# Side-chain changes in a nanobody against a Pseudomonas Arm DNA-binding domain-containing protein

The binder covers a β-sheet face and an adjoining helix of its target, an Arm DNA-binding domain-containing protein from Pseudomonas. The strands present aromatic and aliphatic side chains among charged ones, while the helix contributes arginine, leucine and several glutamates. The binder is a 124-residue nanobody (VHH). All structures and effects on binding described here are computed, and none has been tested experimentally.

Target sequence: MANITDKAMKAKPGQTHKWMSEVAIWGHGSLLARITPSGDRLFYFQYTNETGKRYALPIGTYGAGDDSATMTLSDARQRAMELASLHKTGIKNIREHLESKETARIAARNAELARLDAERATAETS

Starting binder sequence: QVQLVESGGGLVQPGGSLRLSCAASGFILRYYVMAWFRQAPGKEREGVSWLNVFSGRTTYVDSVKDRFTISRHNANNTVYLQMNMLKPEDTAIYYCAAVYETLDGSYSQDDYYWGQGTQVTVSS

This is the structural model for those sequences.
Amino acid sequence: MANITDKAMKAKPGQTHKWMSEVAIWGHGSLLARITPSGDRLFYFQYTNETGKRYALPIGTYGAGDDSATMTLSDARQRAMELASLHKTGIKNIREHLESKETARIAARNAELARLDAERATAETS
Amino acid sequence: QVQLVESGGGLVQPGGSLRLSCAASGFILRYYVMAWFRQAPGKEREGVSWLNVFSGRTTYVDSVKDRFTISRHNANNTVYLQMNMLKPEDTAIYYCAAVYETLDGSYSQDDYYWGQGTQVTVSS
């Protein structure tokens, strides 16, 4: 399959969706790109989970990568490689894994903020 | 501990408007198609509107097209259904739902997460 290029990502939108792909790690996932008829240029990580079902996980929007709203093709390749490496270690349910990690991160942050608030309240009353 | 909580239902006269809200917690919304379904008395639950959060694409059934608008608010992880020009046949329990998108747009009903529903009644 042809690798994704910046020239291809910048192509004029057509009447139908244009899909492009390149393997990140053979057997462990691919970077997908999609140009919609409306002109959105989207990146996905394609993988197969433990049940054999195929998913396309949204990872970002193509652009200059100079803010958190967009990612360059190089950024997208790096992200796809990270997710494929994770898949290779045995974590096949990528979306669930990422959501579980985000939930744990939020809980840890909230616990830390509560601890700091308790310390501040104690200092103010002592 | 994912959760979808609907609000904004109520009684409204024909021709009126309501805005339904669906607060989502525990979701990374851009991984999902968010949807509104409804179930009228004695009928099967039916899809009404869909929002692919990542792409921004919206879809509506013909009976509500141009009257209903699905949208989201990034800052508060909330999906809305703006319902205008309401008719008595829009009377139903409205459910917020979320489903994982697949490449070919197919999904299993077992993959839906559901809210508890909010009643909308359109009556003079």

Numbering is sequential along each chain and follows no antibody scheme. In the starting model, the binder's CDR1 loop meets the target helix through Ile28, Tyr31 and Tyr32. CDR2 places Phe54 on the sheet, and CDR3 contributes Tyr100, Leu103 and Asp111. Each trial modifies the baseline, meaning the best design up to that point, and is compared with it.

## Trial 1: Tyr32Ile and Thr102Ser

With Tyr32Ile and Thr102Ser on the binder, predicted affinity is greatly decreased relative to the baseline. Binder Tyr32 lies against target Glu99 and hydrogen-bonds to it, whereas Thr102 in CDR3 has no persistent partner. The variant cannot be placed reliably on the target. Isoleucine has neither the ring nor the hydroxyl of tyrosine, which makes position 32 the likelier cause, although the changes are not separated. Neither is kept.

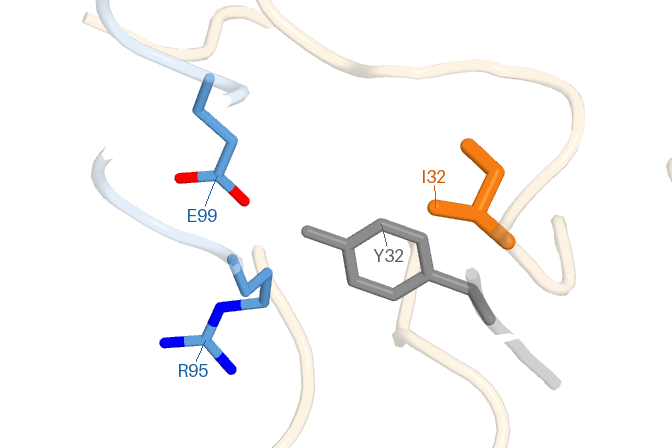
Tyr32Ile beside target Arg95 and Glu99, with the old side chain in gray, the new one in orange and target residues in blue. Only one of the repeated predictions is pictured each time, with dashes for its possible hydrogen bonds; the text follows the consensus of the predictions, so the two can differ.

## Trial 2: Ile28Leu

Carrying Ile28Leu, the binder is predicted to bind less well than the baseline. Ile28 in CDR1 rests against target Glu99 and Glu102 and forms a backbone hydrogen bond to Glu99. Leucine preserves that bond and the Glu102 contact but loses the packing against Glu99. Because the two side chains are isomers, the result suggests that the position of the branch matters for fitting this helix. Ile28 stays.

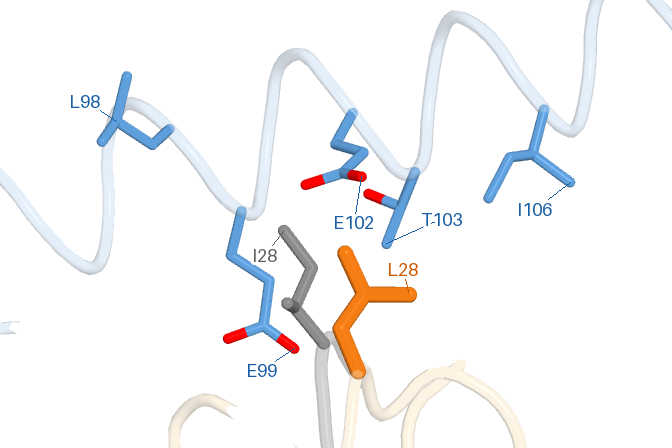
Ile28Leu with target Leu98, Glu99, Glu102, Thr103 and Ile106.

## Trial 3: Tyr32Gly and Phe54Trp

Tyr32Gly with Phe54Trp is a large loss for predicted binding. In the baseline, binder Tyr32 engages target Glu99, and binder Phe54 covers a sheet patch formed by Leu42, Tyr44, Pro58 and Gly60. No dependable arrangement emerges for the variant. Glycine removes the side chain that meets Glu99, and tryptophan may crowd the patch, so either could contribute. Both are discarded.

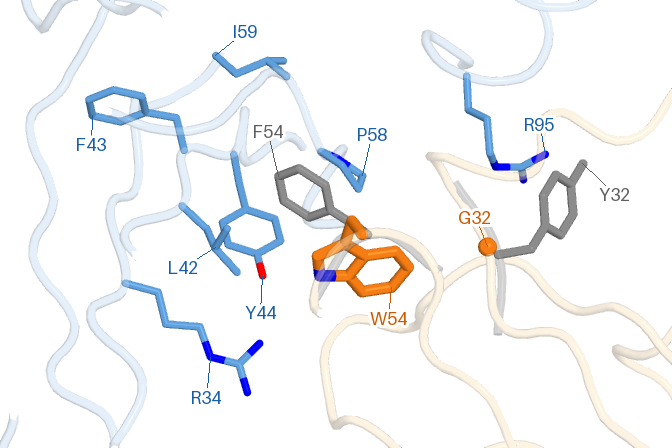
Tyr32Gly and Phe54Trp superimposed on the baseline pose, with target residues including Leu42, Tyr44, Pro58 and Arg95.

## Trial 4: Ile28Gly and Glu101Leu

Ile28Gly with Glu101Leu probably impairs binding severely, according to the models. Binder Ile28 normally packs against the helix, while Glu101 in CDR3 only grazes target Tyr55 and Ala56. The variant's position is too uncertain to assign contacts. Glycine would remove the packing and could loosen CDR1, but an effect of Leu101 cannot be excluded. The baseline stands.

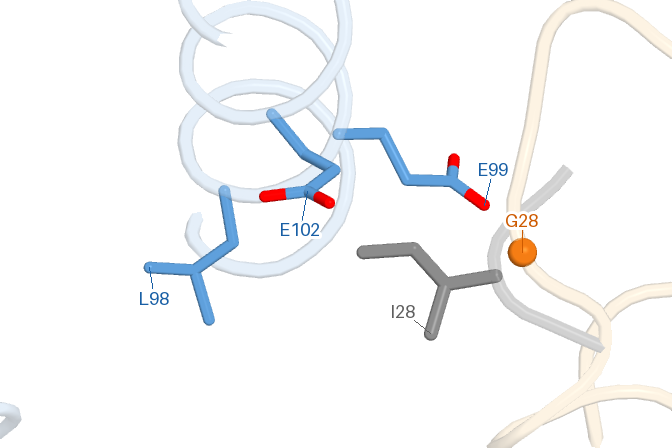
Ile28Gly overlaid on the baseline pose, with target Leu98, Glu99 and Glu102.

## Trial 5: Tyr31Phe and Ser108Phe

With Tyr31Phe and Ser108Phe on the binder, computed affinity is increased relative to the baseline. Binder Tyr31 contacts target Leu57, Pro58, Arg95 and Glu99, where sheet and helix meet. Phe31 exchanges Pro58 for Leu98 and keeps the rest, so a ring without a hydroxyl may settle better between the leucines. Binder Ile28 also gains target Leu98, and binder Leu103 gains target Arg54.

Position 108 in CDR3 makes no consistent contact here as either serine or phenylalanine. An indirect effect on the loop remains possible, so the gain belongs to the pair. Both changes enter the baseline.

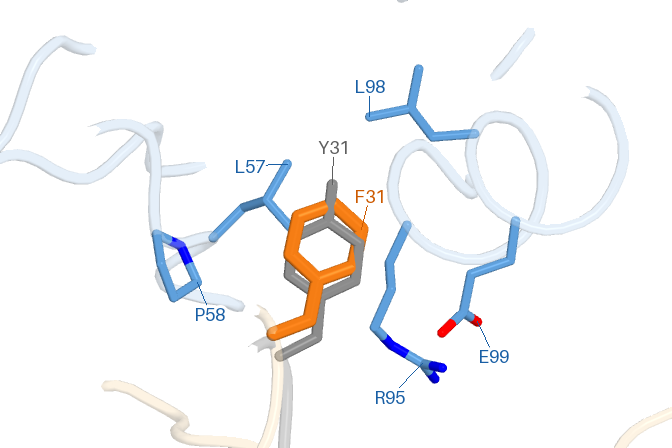
Tyr31Phe with target Leu57, Pro58, Arg95, Leu98 and Glu99.

## Trial 6: Phe54Leu and Glu101Asn

Carrying Phe54Leu and Glu101Asn, the binder is essentially unchanged in predicted binding. Leu54 retains target Leu42, Tyr44, Pro58 and Gly60, loses Ile59 and adds a backbone hydrogen bond to Thr61. Binder Glu101 forms a salt bridge with target Arg34 in this baseline, whereas Asn101 lies against Pro58.

Among other adjustments, binder Leu103 leaves target Gln46 and Arg54 and reaches Tyr44. A smaller hydrophobic residue appears acceptable at position 54, though gains and losses may cancel. Neither change is adopted.

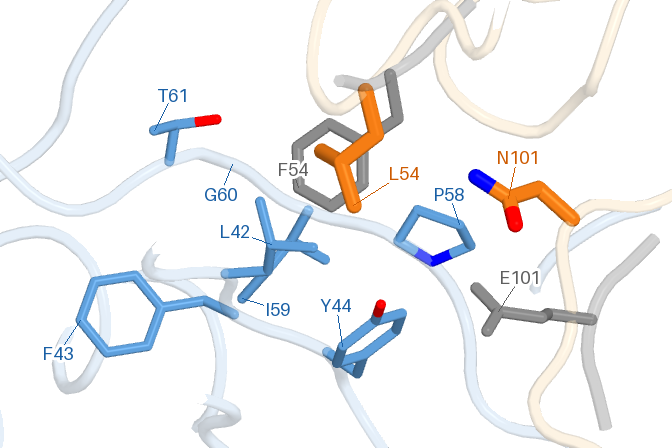
Phe54Leu and Glu101Asn with target residues including Leu42, Tyr44, Pro58, Gly60 and Thr61.

## Trial 7: Ile28Asn

Ile28Asn is a major loss for modeled binding. Binder Ile28 now packs against target Leu98, Glu99 and Glu102, and the asparagine variant yields no trustworthy complex. Asparagine is of broadly similar size but polar. This stretch of helix, despite its charges, seems to offer a nonpolar surface made of leucine and the glutamates' methylene groups. A need for hydrophobic bulk of the right shape would also fit the leucine and glycine results. Ile28 is retained.

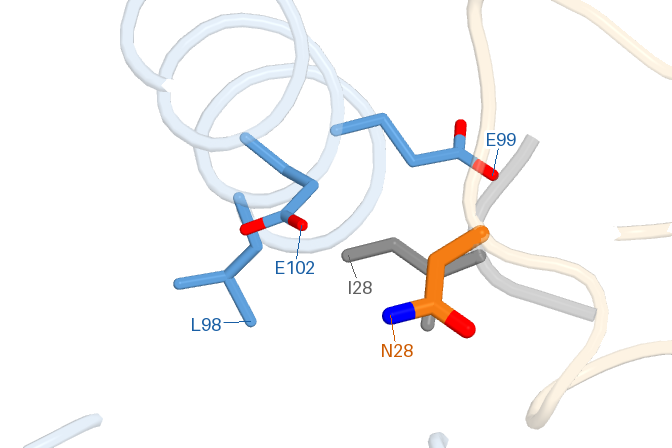
Ile28Asn superimposed on the baseline pose, with target Leu98, Glu99 and Glu102.

## Trial 8: Arg57Leu and Leu103Val

Arg57Leu with Leu103Val is expected to make little difference to binding. Arg57 in CDR2 hydrogen-bonds to target Ser38 and forms a salt bridge with Asp40, and leucine replaces neither interaction. In CDR3, Leu103 touches target Gln46, Arg54 and Ala56, while the shorter valine reaches only Gln46.

New contacts may compensate: binder Tyr32 packs against target Arg95, binder Tyr100 hydrogen-bonds to the same arginine, and binder Asp110 pairs with target Lys53. Neither original side chain appears indispensable, but the baseline keeps both.

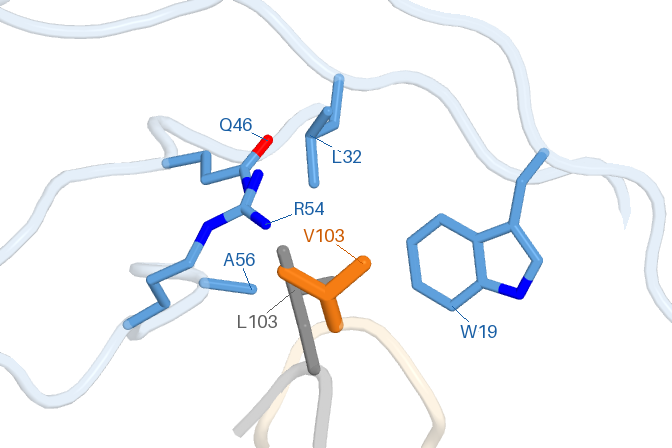
Leu103Val with target Trp19, Leu32, Gln46, Arg54 and Ala56.

## Trial 9: Tyr100Asp

With Tyr100Asp on the binder, predicted affinity falls far below that of the baseline. Tyr100 in CDR3 rests against target Tyr55 and Arg95 and hydrogen-bonds to Tyr55. Aspartate could in principle pair with the arginine, yet the variant has no well-defined binding mode. A short carboxylate apparently cannot replace the reach and surface of the ring. The change is rejected.

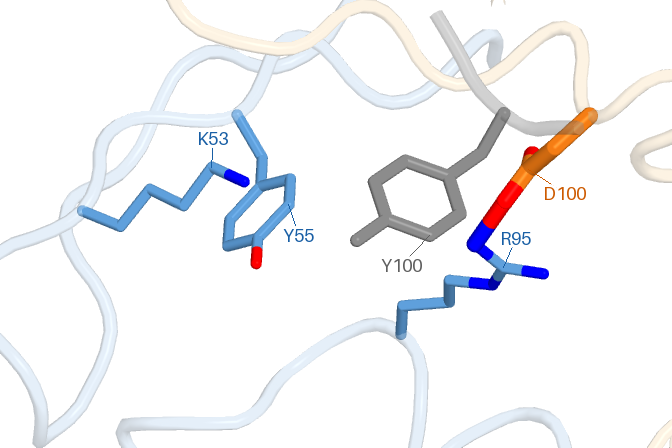
Tyr100Asp with target Lys53, Tyr55 and Arg95.

## Trial 10: Tyr32Leu

Carrying Tyr32Leu, the binder is strongly impaired in computed binding. In this baseline Tyr32 hydrogen-bonds to target Arg95 and Glu99 and packs against the latter. With leucine, the complex cannot be modeled with confidence. This trial isolates position 32 and agrees with the earlier paired changes to isoleucine and glycine. The charged site seems to need more than hydrophobic bulk, although the roles of ring and hydroxyl are not distinguished. Tyr32 stays.

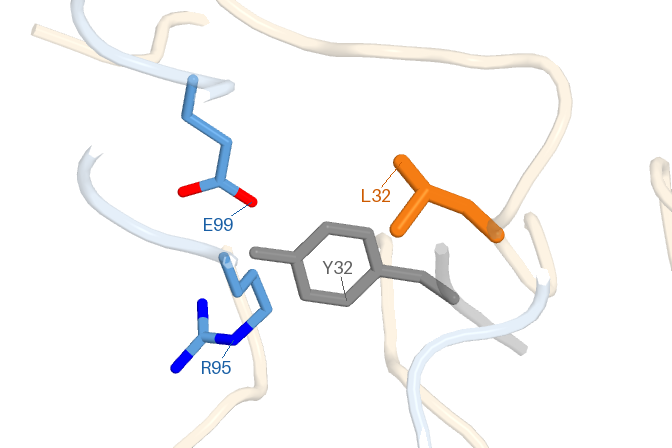
Tyr32Leu with target Arg95 and Glu99.

## Trial 11: Arg30Gly

Arg30Gly is a gain for predicted binding. Arg30 in CDR1 sits near target Arg79, bringing two positive charges together, whereas Gly30 merely brushes target Pro58. The binder shifts on the target, and its CDR3 contacts rearrange. Binder Glu101 gains packing against target Tyr44, and binder Tyr107 against target Leu32 and Arg54. Meanwhile binder Tyr100 gives up its packing against target Tyr55 and Arg95, and binder Leu103 leaves target Gln46.

Relief of charge repulsion is a plausible cause, and glycine's backbone freedom may help the binder reseat. Arg30Gly joins the baseline.

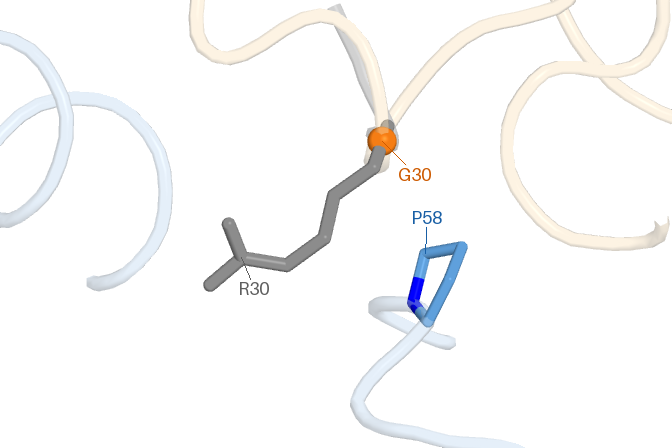
Arg30Gly with target Pro58.

## Trial 12: Phe54Val

Phe54Val probably makes no appreciable difference to binding, as modeled. Binder Phe54 spans target Leu42, Tyr44, Pro58 and Gly60. Valine holds only Pro58 and Gly60 but, like leucine earlier, adds a backbone hydrogen bond to Thr61, which may offset the reduced packing. The baseline keeps Phe54.

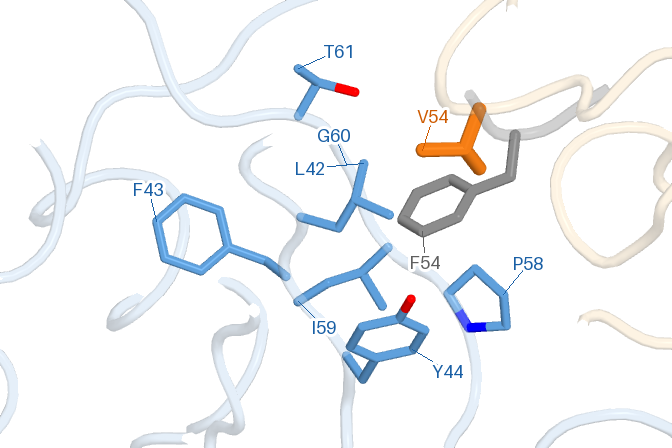
Phe54Val with target residues including Leu42, Tyr44, Pro58, Gly60 and Thr61.

## Trial 13: Ser106Gly

With Ser106Gly on the binder, expected affinity is decreased relative to the baseline. Ser106 in CDR3 makes only glancing contact with target Arg54, and glycine has no stable partner, so direct contacts explain little. Elsewhere, binder Glu101 loses its packing against target Tyr44, and binder Tyr100 returns to target Tyr55 and Arg95. Serine may help maintain a loop shape that the more flexible glycine relaxes. Ser106 is retained.

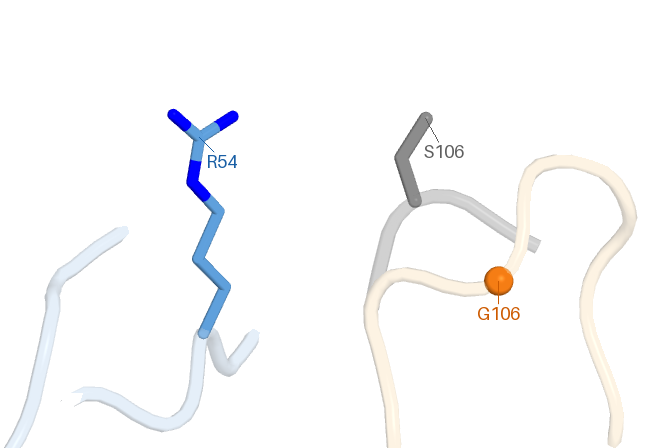
Ser106Gly with target Arg54.

## Trial 14: Phe54Ala

Carrying Phe54Ala, the binder is predicted to bind more weakly than the baseline. Of the sheet patch under Phe54, alanine touches only target Pro58, and it lacks the Thr61 bond seen with leucine and valine. Binder Glu101 also loses target Tyr44, and binder Tyr107 loses target Leu32, while binder Tyr100 and Leu103 regain some earlier packing. A methyl group appears too small to support this part of the interface. The change is not kept.

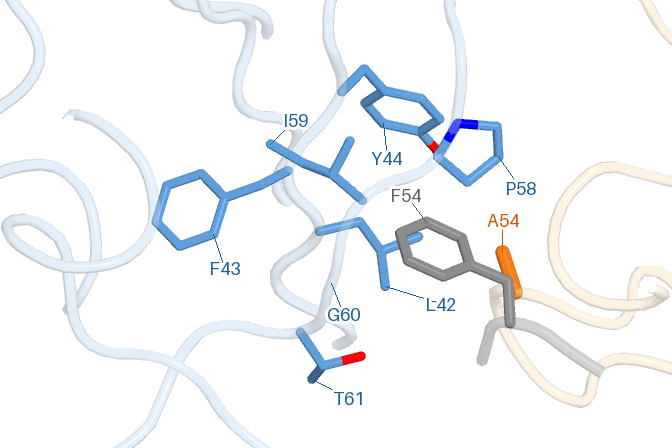
Phe54Ala with target residues including Leu42, Tyr44, Pro58 and Gly60.

## Trial 15: Tyr100Phe and Ser106Gly

Tyr100Phe with Ser106Gly is a loss for computed binding. In the baseline, binder Tyr100 and Ser106 only skim target Arg95 and Arg54, respectively. Phe100 packs against target Tyr55 and Arg95, Gly106 makes no lasting contact, and binder Tyr113 gains a hydrogen bond to Arg95. However, binder Glu101 and Tyr107 lose target Tyr44 and Leu32, respectively. Ser106Gly alone is already unfavorable, so the loss cannot be assigned to Tyr100Phe. Neither is adopted.

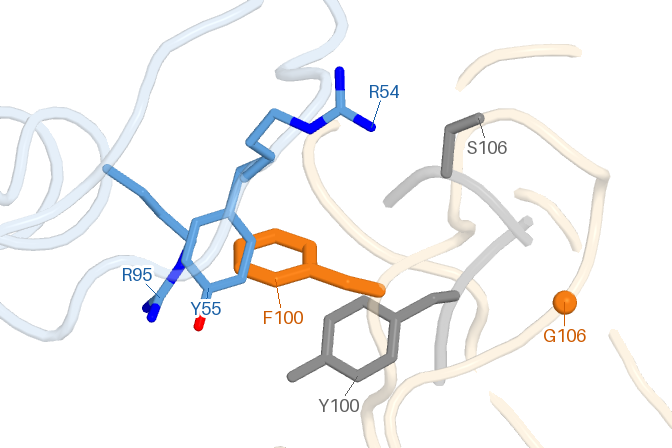
Tyr100Phe and Ser106Gly with target Arg54, Tyr55 and Arg95.

## The design with Arg30Gly, Tyr31Phe and Ser108Phe

The best design overall carries Arg30Gly, Tyr31Phe and Ser108Phe. Its predicted binding is far better than that of the starting nanobody, and its interface is modeled with confidence.

Final binder sequence: QVQLVESGGGLVQPGGSLRLSCAASGFILGFYVMAWFRQAPGKEREGVSWLNVFSGRTTYVDSVKDRFTISRHNANNTVYLQMNMLKPEDTAIYYCAAVYETLDGSYFQDDYYWGQGTQVTVSS

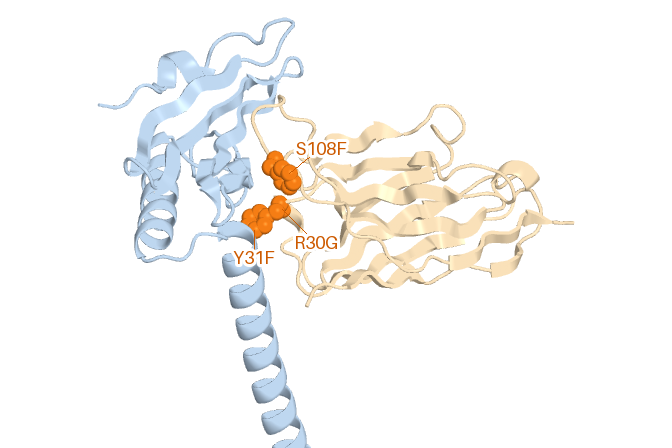
The final complex, with the target in pale blue, the binder in pale orange and the changes Arg30Gly, Tyr31Phe and Ser108Phe as orange spheres.

## What the predictions favor against this target

At the target helix, the predictions favor a closely fitted CDR1. Binder Ile28 supplies β-branched hydrophobic bulk against target Leu98, Glu99 and Glu102, and binder Tyr32 supplies a hydrogen-bonding ring at Glu99. Binder Phe31, tested only together with Phe108, bridges target Leu57 and the helix. At binder position 30, glycine is preferred to an arginine that approaches target Arg79.

On the sheet, binder position 54 suits a hydrophobic side chain larger than alanine, with phenylalanine, valine and, in a paired change, leucine performing comparably. In the final model, binder Glu101 engages target Arg34 and Tyr44, and binder Tyr107 covers target Leu32, Gln46 and Arg54 through Ala56. Binder Phe108 now lies against target Lys53 and Tyr55 and shares a backbone hydrogen bond with Arg54. None of these CDR3 residues is tested alone, and Glu101, like Arg57 and Leu103, is replaceable in a paired change before the binder shifts.

The predictions argue against leucine, asparagine or probably glycine at binder position 28, an aliphatic residue at 32, alanine at 54 and glycine at 106. Aspartate at 100 is also strongly disfavored, at least in the earlier pose. Direct contact alone is an incomplete guide, since positions 30 and 106 scarcely pack against the target yet alter both the CDR3 contacts and the predicted binding.